Engineer: The target is a DUF4505 domain-containing protein from Leptospira: MRQRRTYFYQLDGRGRLYHDFSELKDPEFLDFFIARIRKNDTGEHSEFPYLSVCNGEWNFILPATTIFIFRKLENEKLFYSPGLAVPFQPENLITFRESLAHPAPLGEYGCISIDLVLELSKQILQKNEGLFFLHNGLEFPILKNDMSIPDLI

The starting antibody Fv, numbered sequentially along each chain, is: VH: EVQLVQSGAEVKKPGESLKISCKGSGYTFTDYMIGWVRQMPGKGLEWMGMIDLFDSATRYSPSFQGQVTISADKSITTAYLQWSSLKASDTAMYYCARIEFGIDDHAVDPWGQGTLVTVSS VL: DIVMTQTPLSSPVTLGQPASISCRSSQSLVFYPDANALSWLQQRPGQPPRLLIYKASNRASGVPDRFSGSGAGTDFTLKISRVEAEDVGVYYCMQILQSPLTFGGGTKVEIK

Folding the sequences together gives this model.
Amino acid sequence: MRQRRTYFYQLDGRGRLYHDFSELKDPEFLDFFIARIRKNDTGEHSEFPYLSVCNGEWNFILPATTIFIFRKLENEKLFYSPGLAVPFQPENLITFRESLAHPAPLGEYGCISIDLVLELSKQILQKNEGLFFLHNGLEFPILKNDMSIPDLI
Amino acid sequence: EVQLVQSGAEVKKPGESLKISCKGSGYTFTDYMIGWVRQMPGKGLEWMGMIDLFDSATRYSPSFQGQVTISADKSITTAYLQWSSLKASDTAMYYCARIEFGIDDHAVDPWGQGTLVTVSS
Amino acid sequence: DIVMTQTPLSSPVTLGQPASISCRSSQSLVFYPDANALSWLQQRPGQPPRLLIYKASNRASGVPDRFSGSGAGTDFTLKISRVEAEDVGVYYCMQILQSPLTFGGGTKVEIK
Repeated sequence: MRQRRTYFYQLDGRGRLYHDFSELKDPEFLDFFIARIRKNDTGEHSEFPYLSVCNGEWNFILPATTIFIFRKLENEKLFYSPGLAVPFQPENLITFRESLAHPAPLGEYGCISIDLVLELSKQILQKNEGLFFLHNGLEFPILKNDMSIPDLI
Repeated sequence: EVQLVQSGAEVKKPGESLKISCKGSGYTFTDYMIGWVRQMPGKGLEWMGMIDLFDSATRYSPSFQGQVTISADKSITTAYLQWSSLKASDTAMYYCARIEFGIDDHAVDPWGQGTLVTVSS
Repeated sequence: DIVMTQTPLSSPVTLGQPASISCRSSQSLVFYPDANALSWLQQRPGQPPRLLIYKASNRASGVPDRFSGSGAGTDFTLKISRVEAEDVGVYYCMQILQSPLTFGGGTKVEIK
């Protein structure tokens, strides 16, 4: 029987996942890995707030922003991994740092990547009463972040 | 001690339904995926599909999409392969296998002993 | 789908002589630096498949050291340094990079 193996990862603000300074790029491996993310409740390596357990391998994760990063909007879905998405909810967009955030798994909010928010900015209207997101002919207010979204770095 | 044990051989007629099983033991069942492989008599191995036991998500080879159903019962650590209406061309050996998809352990191991399905009139 | 092309189709070998099996994939199987999602399986007559080699070059537990795997990217080789009677069977390469998982066509190893 093998000993439990432990690895450490960094997740940058653009949604790139690094192990030993090498970026994980394989879509199927990323989906497998990201689908298994949970809060680190192990009592070990508390500087890493999240954990992905893959086949008995414990992968501790330190995000620069949020643990889920949305990089693509397609067919009314926001993708936080090449094959993993949530339904797009423009009514629940909030401001977050220099970007936006949206509901994500684990009851959390996910940051919209800089590359994606630049694309979405074509649909943002600035009015006297605040920012609005134009989607399918409707305007949705972009709410100010008055929720507790942890700054993890 | 890590084992996959499959249900016994089946002899069926065309048009009948069938559900065969693959029971895992000796490991944490929900940490892994289980895949199904067909081997027709005298032929090679064909990937049918798999189920991720973490969230019960299924993925099928295009050749088998809509032809079979893959499912699991986590409470008894068992995966299933199911036909609603068998054809004579479904006569084959069927294997289940555990899929390891980690950085260090990235393989398909172990394999079940196989379930022979014979479909004839 | 990733196509796995395996040669030769049949490899009759004199007992004690080496055997070499080639596997080529239609795209790179690198999933992590220096890690390839390529396995070699052995299927003895009347038995289920058995894992021999994973990640292109790592022997599975209980596999004799006369079996070795090599290669990276799209080009992989399984070698048996001295074929024994128990090595008779069909050998498959398999990619575990992306769904659907796919196999090579198999190579039958038999004693002359």

Analyst: Every structure and effect on binding here is computed, reflecting how a structure prediction model judges the interface, and none is measured.

Engineer: The first step makes H:D31E in the heavy chain and L:Y32H in the light chain. What happens?

Analyst: The starting design has no reliable pose, so the old residues have no contacts to describe. The pair is predicted to improve binding greatly and gives the new parent sequence. The H:E31 backbone hydrogen-bonds to N55 (target residues carry no prefix). L:H32 hydrogen-bonds to Y9 and rests against H19, L24 and F29. Histidine's compact polar ring may suit that partly greasy patch, though either edit could be responsible.

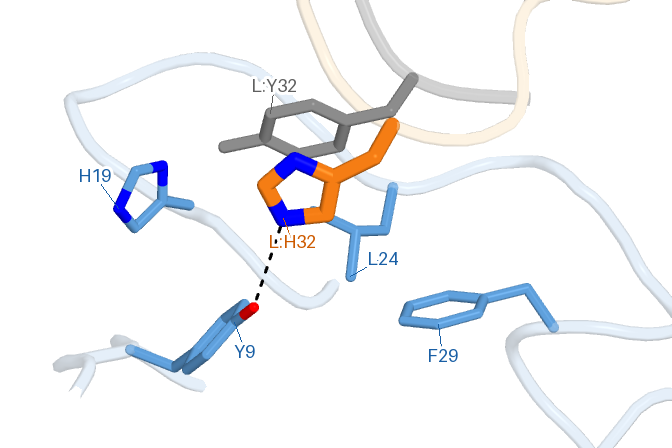
L:Y32H near Y9, H19, L24 and F29, with the old side chain gray, the new one orange and target residues blue. Here and below, any dashes link polar atoms that lie close in one sampled model; the text goes by what most predictions agree on, which may be fewer bonds.

Engineer: What about H:F54E, H:E100Q and H:D104R?

Analyst: H:F54 lies against A35 and R36, and H:E100 forms a salt bridge with R2. H:D104 pairs with R5 and hydrogen-bonds to Y7 and, through its backbone, E57. The calculation favors the set, which is carried forward. In a shifted pose, H:E54 pairs with R38, H:Q100 grazes N55, and H:R104 pairs with E57 while hydrogen-bonding to Y9 and H19. H:E31 also gains a salt bridge to R4. Better charge matching is a plausible reason.

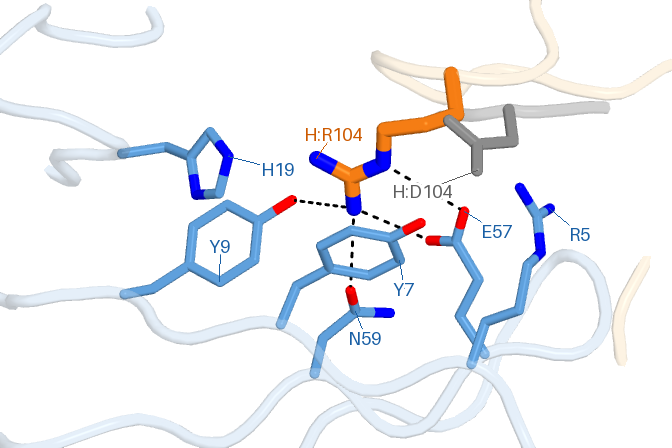
H:D104R with R5, Y7, Y9, H19 and E57.

Engineer: Suppose we make the reversions H:R104D and L:H32Y?

Analyst: H:R104 engages Y7, Y9, H19 and E57, while L:H32 touches H19, S22 and L24. This variant is predicted to bind far worse, and the parent sequence stands. No dependable pose emerges, which suggests that at least one of these residues helps seat the antibody around H19.

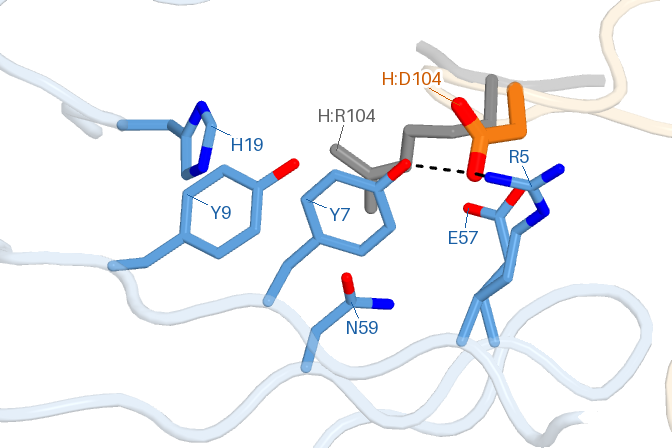
H:R104D with Y7, Y9, H19 and E57.

Engineer: How do H:E54R, H:G102L and L:P33R fare?

Analyst: H:E54 contacts R36 and R38, H:G102 brushes F29 and N55, and L:P33 sits against S22. The calculation strongly disfavors the combination, so it is dropped. The antibody cannot be placed with confidence. Arginine might be repelled by R36 and R38, and leucine may not fit where glycine does.

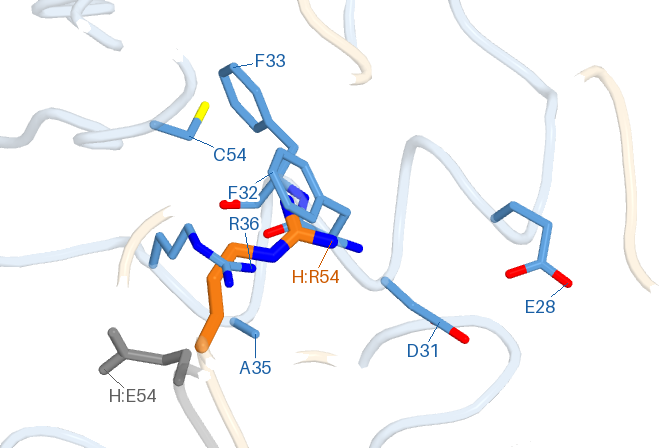
H:E54R laid onto the parent's pose, near F32, A35 and R36.

Engineer: And H:E54V, H:F101L and L:P33K?

Analyst: H:E54 and L:P33 have those same contacts, and H:F101 lies against E28 and F32 with a backbone hydrogen bond to N55. These edits are predicted to stabilize the complex and join the parent sequence. H:V54 meets A35 and R36, while H:L101 and L:K33 keep their predecessors' contacts. L:F31 now reaches D26, although H:R59 loses a salt bridge to D31. Valine probably suits A35 and the hydrocarbon stem of R36, and the R38 salt bridge appears dispensable.

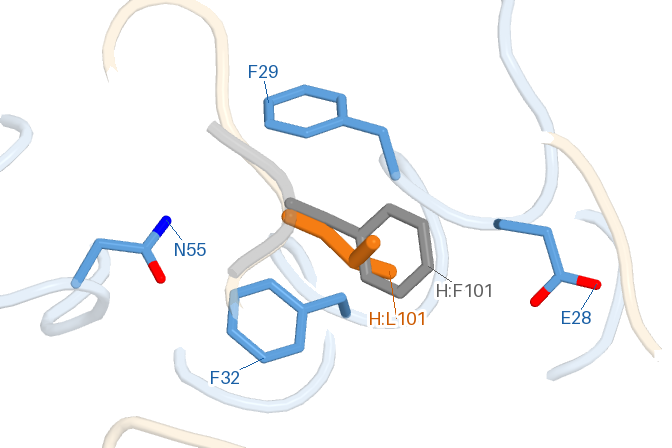
H:F101L with E28, F29, F32 and N55.

Engineer: What comes of H:Y32N, H:M33F and H:I103G?

Analyst: H:Y32 rests on N55 and hydrogen-bonds to the G56 backbone, while its own backbone bonds to R36. H:M33 touches F32, and H:I103 covers Y9, H19 and L24. The step is predicted to impair binding severely and is discarded. There is no trustworthy pose to inspect, but glycine removes a hydrophobic side chain and loosens the loop, and asparagine lacks tyrosine's reach. Either could matter.

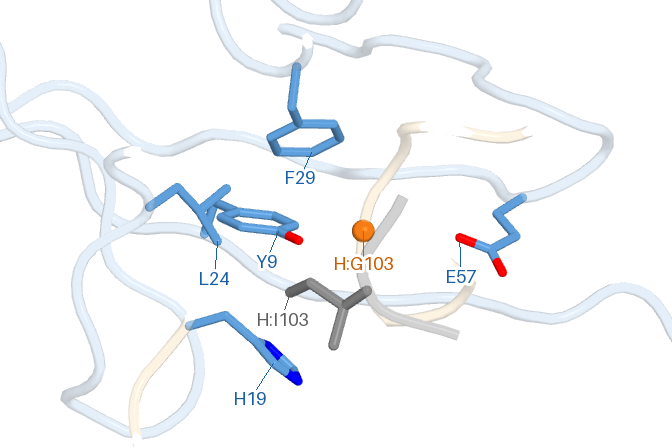
H:I103G with Y9, H19 and L24.

Engineer: How about H:M33Q, H:G102F and L:F31N?

Analyst: H:M33 contacts F32, H:G102 skims F29 and N55, and L:F31 leans on D26. The calculation heavily disfavors this set, leaving the parent sequence unchanged. Again no pose is credible. Both steps that enlarge H:G102 end this way, hinting at limited room there, though the accompanying edits may contribute.

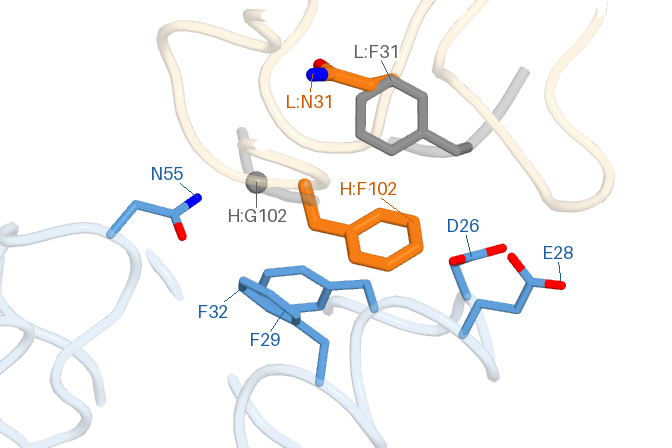
H:G102F and L:F31N with D26, F29, F32 and N55.

Engineer: What do H:E31P and H:Y32N do?

Analyst: H:E31 pairs with R4, lies against V53 and C54, and hydrogen-bonds with R36 and the backbones of N55 and G56. H:Y32 also engages R36, N55 and G56. The edits are predicted to destabilize the complex greatly and are not kept. The model finds no convincing placement. Proline has neither a charge nor a backbone NH, and asparagine has no ring, so together they probably dismantle this network.

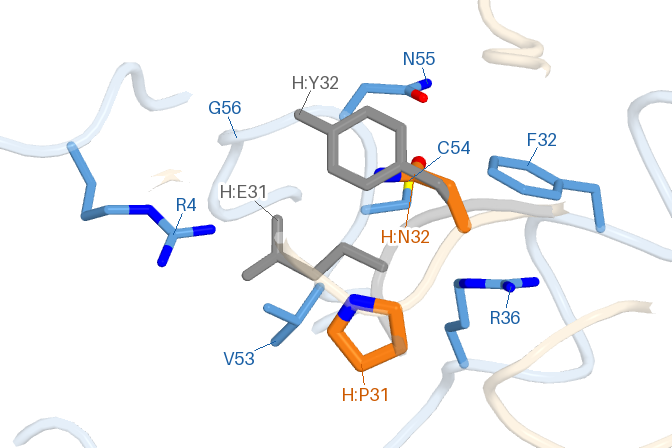
H:E31P and H:Y32N laid onto the parent's pose, near R4, R36, N55 and G56.

Engineer: Next are H:D55N and L:L101Y. What do those positions touch?

Analyst: Neither old residue has a consistent target contact. The variant is predicted to bind better and becomes the parent sequence. L:Y101 hydrogen-bonds to E28, and H:N55 lightly brushes A35 and L84. H:R59 packs against E28 and regains its D31 salt bridge, while H:I103 and H:R104 lose contacts with Y9. Adding a hydrogen-bond donor and removing a negative charge may both suit the acidic helix bearing E28 and D31.

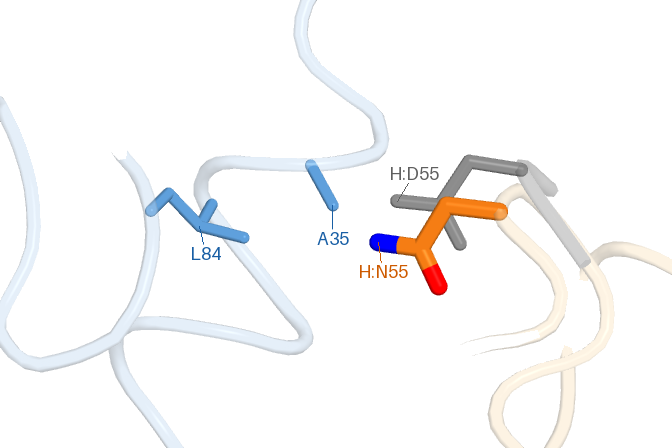
H:D55N with A35 and L84.

Engineer: What is the call on H:M33L, H:L101F and H:R104D?

Analyst: H:M33 touches F32, H:L101 touches F29 and F32, and H:R104 now lies along Y7 and the like-charged R5. The set is predicted to impair binding and is set aside. H:L33 keeps F32, H:F101 loses F29, and H:D104 hydrogen-bonds to Y7 without pairing with R5. L:H32 also slips off H19. Lost packing may outweigh any relief of charge repulsion.

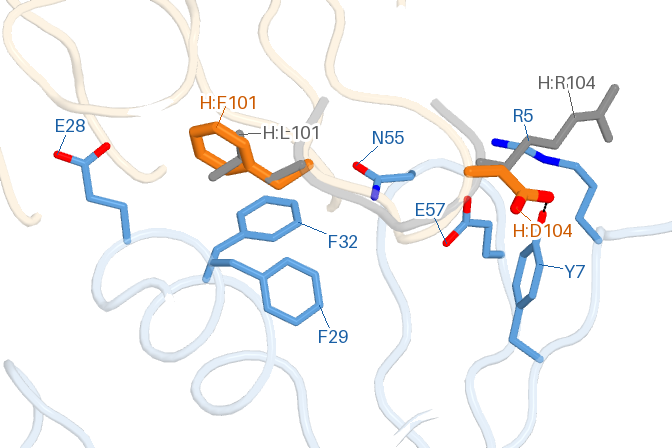
H:L101F and H:R104D with R5, Y7, F29 and F32.

Engineer: And H:Y32L with L:F31Y and L:Y101R?

Analyst: H:Y32 holds R36, N55 and G56, L:F31 only grazes L24 and D26, and L:Y101 bonds to E28. This variant is predicted to bind much worse, so the parent sequence stays. L:R101 makes a salt bridge with E28 and L:Y31 brushes L24, but H:L32 retains just a glancing contact with R36. Its neighbor H:E31 loses R4 and C54. The new salt bridge seems unable to offset a loosened heavy-chain CDR1 loop.

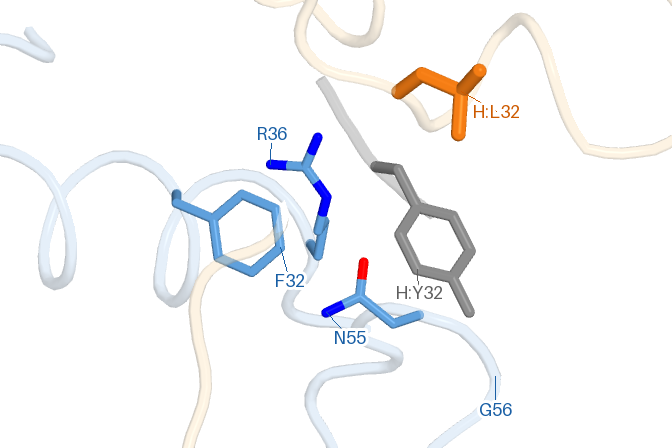
H:Y32L with F32, R36, N55 and G56.

Engineer: What happens with H:Y32V, H:R59L and H:D105S?

Analyst: H:Y32 has the same partners, H:R59 forms salt bridges with E28 and D31, and H:D105 pairs with R5 while sitting near the like-charged E57. The step is strongly disfavored by the calculation and goes no further. H:V32 keeps only the backbone bond to R36, H:L59 rests on E28, and H:S105 meets N55. The lost salt bridges and tyrosine contacts are both likely costs.

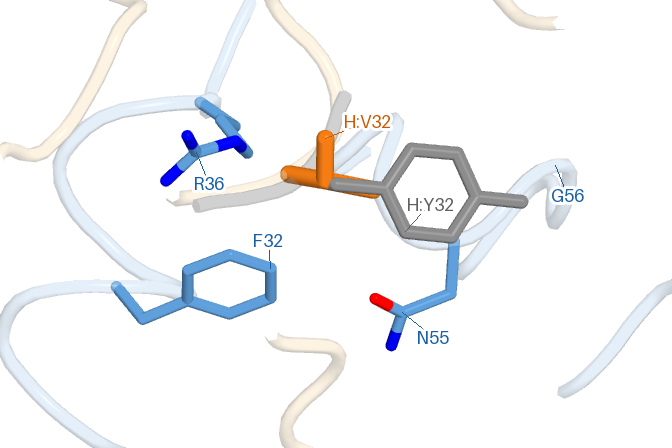
H:Y32V with F32, R36, N55 and G56.

Engineer: What if the edits are H:Y32I and H:R59M?

Analyst: The tyrosine side chain again starts on N55 and G56, and the arginine on E28 and D31. The pair is predicted to destabilize the complex markedly, and neither is retained. H:I32 holds only the R36 backbone-mediated bond, H:M59 scarcely reaches E28, and H:E31 loses R4 and C54. Aliphatic side chains apparently cannot replace the chemistry at one or both positions, even with H:D105 intact.

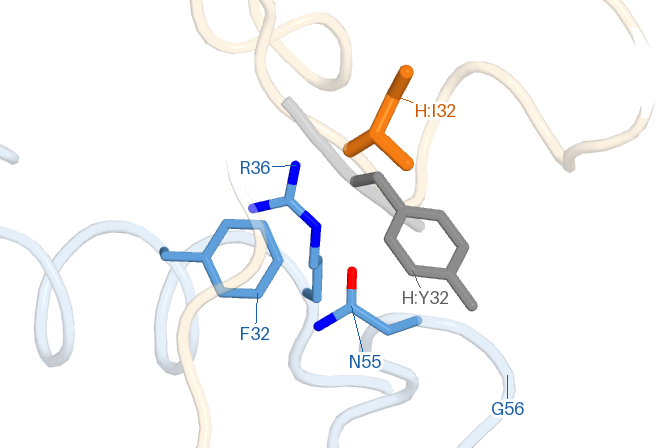
H:Y32I with F32, R36, N55 and G56.

Engineer: How does the model judge H:M33F, H:V54D and H:D105Y?

Analyst: H:M33 sits on F32, H:V54 on A35 and R36, and H:D105 pairs with R5. The variant is predicted to bind far worse and is dropped. H:F33 still meets F32, but H:D54 gives up A35 without forming a salt bridge to R36, and H:Y105 finds no stable partner. H:E31 also loses its backbone bond with N55. Losing the R5 pairing may hurt, as may extra bulk at H:33.

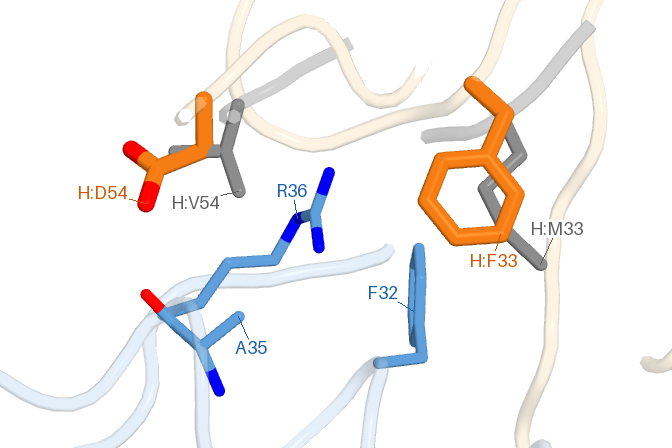
H:V54D and H:M33F with F32, A35 and R36.

Engineer: What about H:G102Q and H:R104K?

Analyst: H:G102 lightly touches F29 and N55, and H:R104 lies against R5 and Y7. The edits are predicted to impair binding greatly, so the parent sequence holds. H:Q102 adds hydrogen bonds to E57 and the C54 backbone, while H:K104 keeps only Y7. However, H:E31 and H:L101 lose their backbone bonds to N55, and H:Y32 loses G56. A side chain at H:102 may make its contacts at the expense of that network.

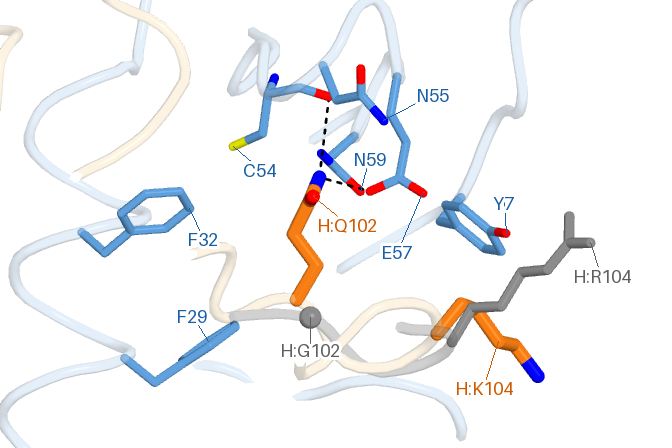
H:G102Q and H:R104K with Y7, C54, N55 and E57.

Engineer: And H:M33L, H:Q100A and H:I103V?

Analyst: H:M33 contacts F32, H:Q100 just reaches N55, and H:I103 covers H19 and L24. The calculation favors this step, and all three enter the parent sequence. H:A100 now packs against N55, while H:L33 and H:V103 keep the same partners. Trimmer side chains may let the loops settle more snugly, but the contacts change too little to explain the gain firmly.

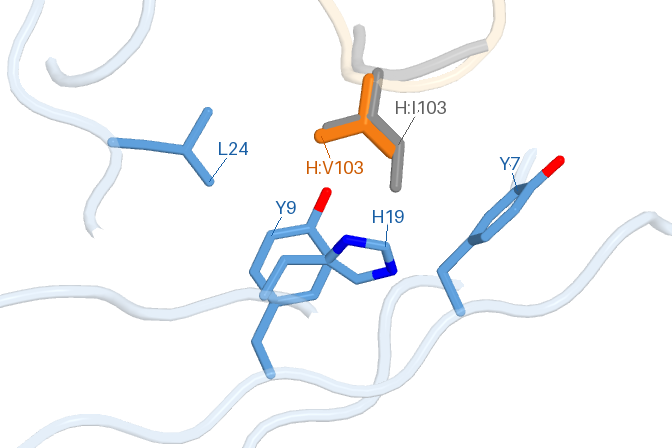
H:I103V with Y7, Y9, H19 and L24.

Engineer: What do H:E31R, H:Y32F and H:L33M give?

Analyst: H:E31 pairs with R4 and runs along V53 to G56. H:Y32 hydrogen-bonds to the N55 and G56 backbones, and H:L33 touches F32. The set is predicted to destabilize the complex severely and is not adopted. H:R31 keeps V53 and N55 but loses R4, C54 and G56. H:F32 still rests on N55 without tyrosine's side-chain hydrogen bonds, and H:M33 keeps F32. The charge reversal and the missing hydroxyl are the likeliest causes.

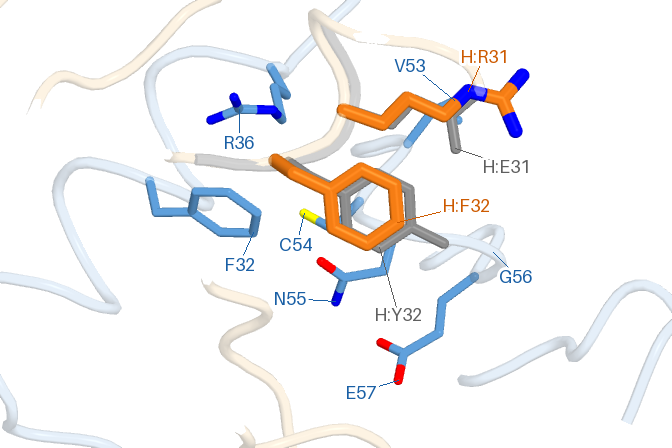
H:E31R and H:Y32F with R36, V53, C54, N55 and G56.

Engineer: Which design comes out best overall?

Analyst: It is the parent sequence carrying H:D31E, H:M33L, H:F54V, H:D55N, H:E100A, H:F101L, H:I103V, H:D104R, L:Y32H, L:P33K and L:L101Y. It has a confidently modelled interface and is predicted to bind far better than the start: VH: EVQLVQSGAEVKKPGESLKISCKGSGYTFTEYLIGWVRQMPGKGLEWMGMIDLVNSATRYSPSFQGQVTISADKSITTAYLQWSSLKASDTAMYYCARIALGVRDHAVDPWGQGTLVTVSS VL: DIVMTQTPLSSPVTLGQPASISCRSSQSLVFHKDANALSWLQQRPGQPPRLLIYKASNRASGVPDRFSGSGAGTDFTLKISRVEAEDVGVYYCMQILQSPYTFGGGTKVEIK

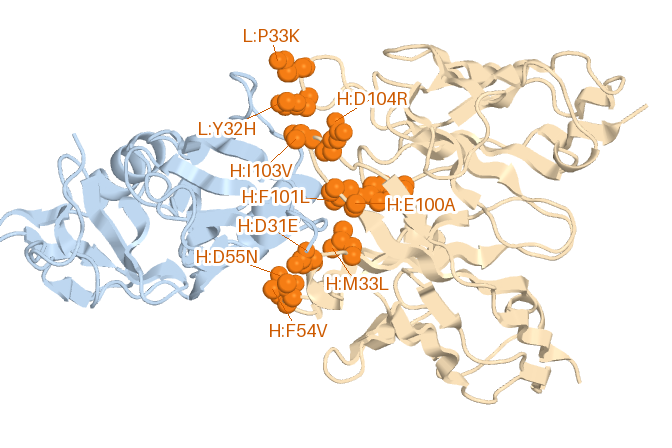
The whole final complex, with the target pale blue, the binder pale orange and side chains that differ from the start as orange spheres.

Engineer: So what does this target want from a binder?

Analyst: The predictions favor a hydrogen-bond network around N55 and G56, built from glutamate at H:31, which also pairs with R4, tyrosine at H:32, and the H:101 backbone. They favor moderate aliphatic side chains nearby: leucines at H:33 and H:101 against F32, valine at H:54 against R36, valine at H:103 against H19 and L24, and a small alanine at H:100. Histidine at L:32 suits the H19 patch, and arginine at H:104 lies along R5 and Y7.

Complementary charges complete the modelled interface, with H:R59 on E28 and D31, H:D52 on R36, H:D105 on R5 and L:K33 on D20. The predictions disfavor sets that replace H:Y32, enlarge H:G102, put phenylalanine at H:33, or remove the charges matched at H:31, H:59 and H:105. Because the edits come in groups, each single-position preference remains an inference.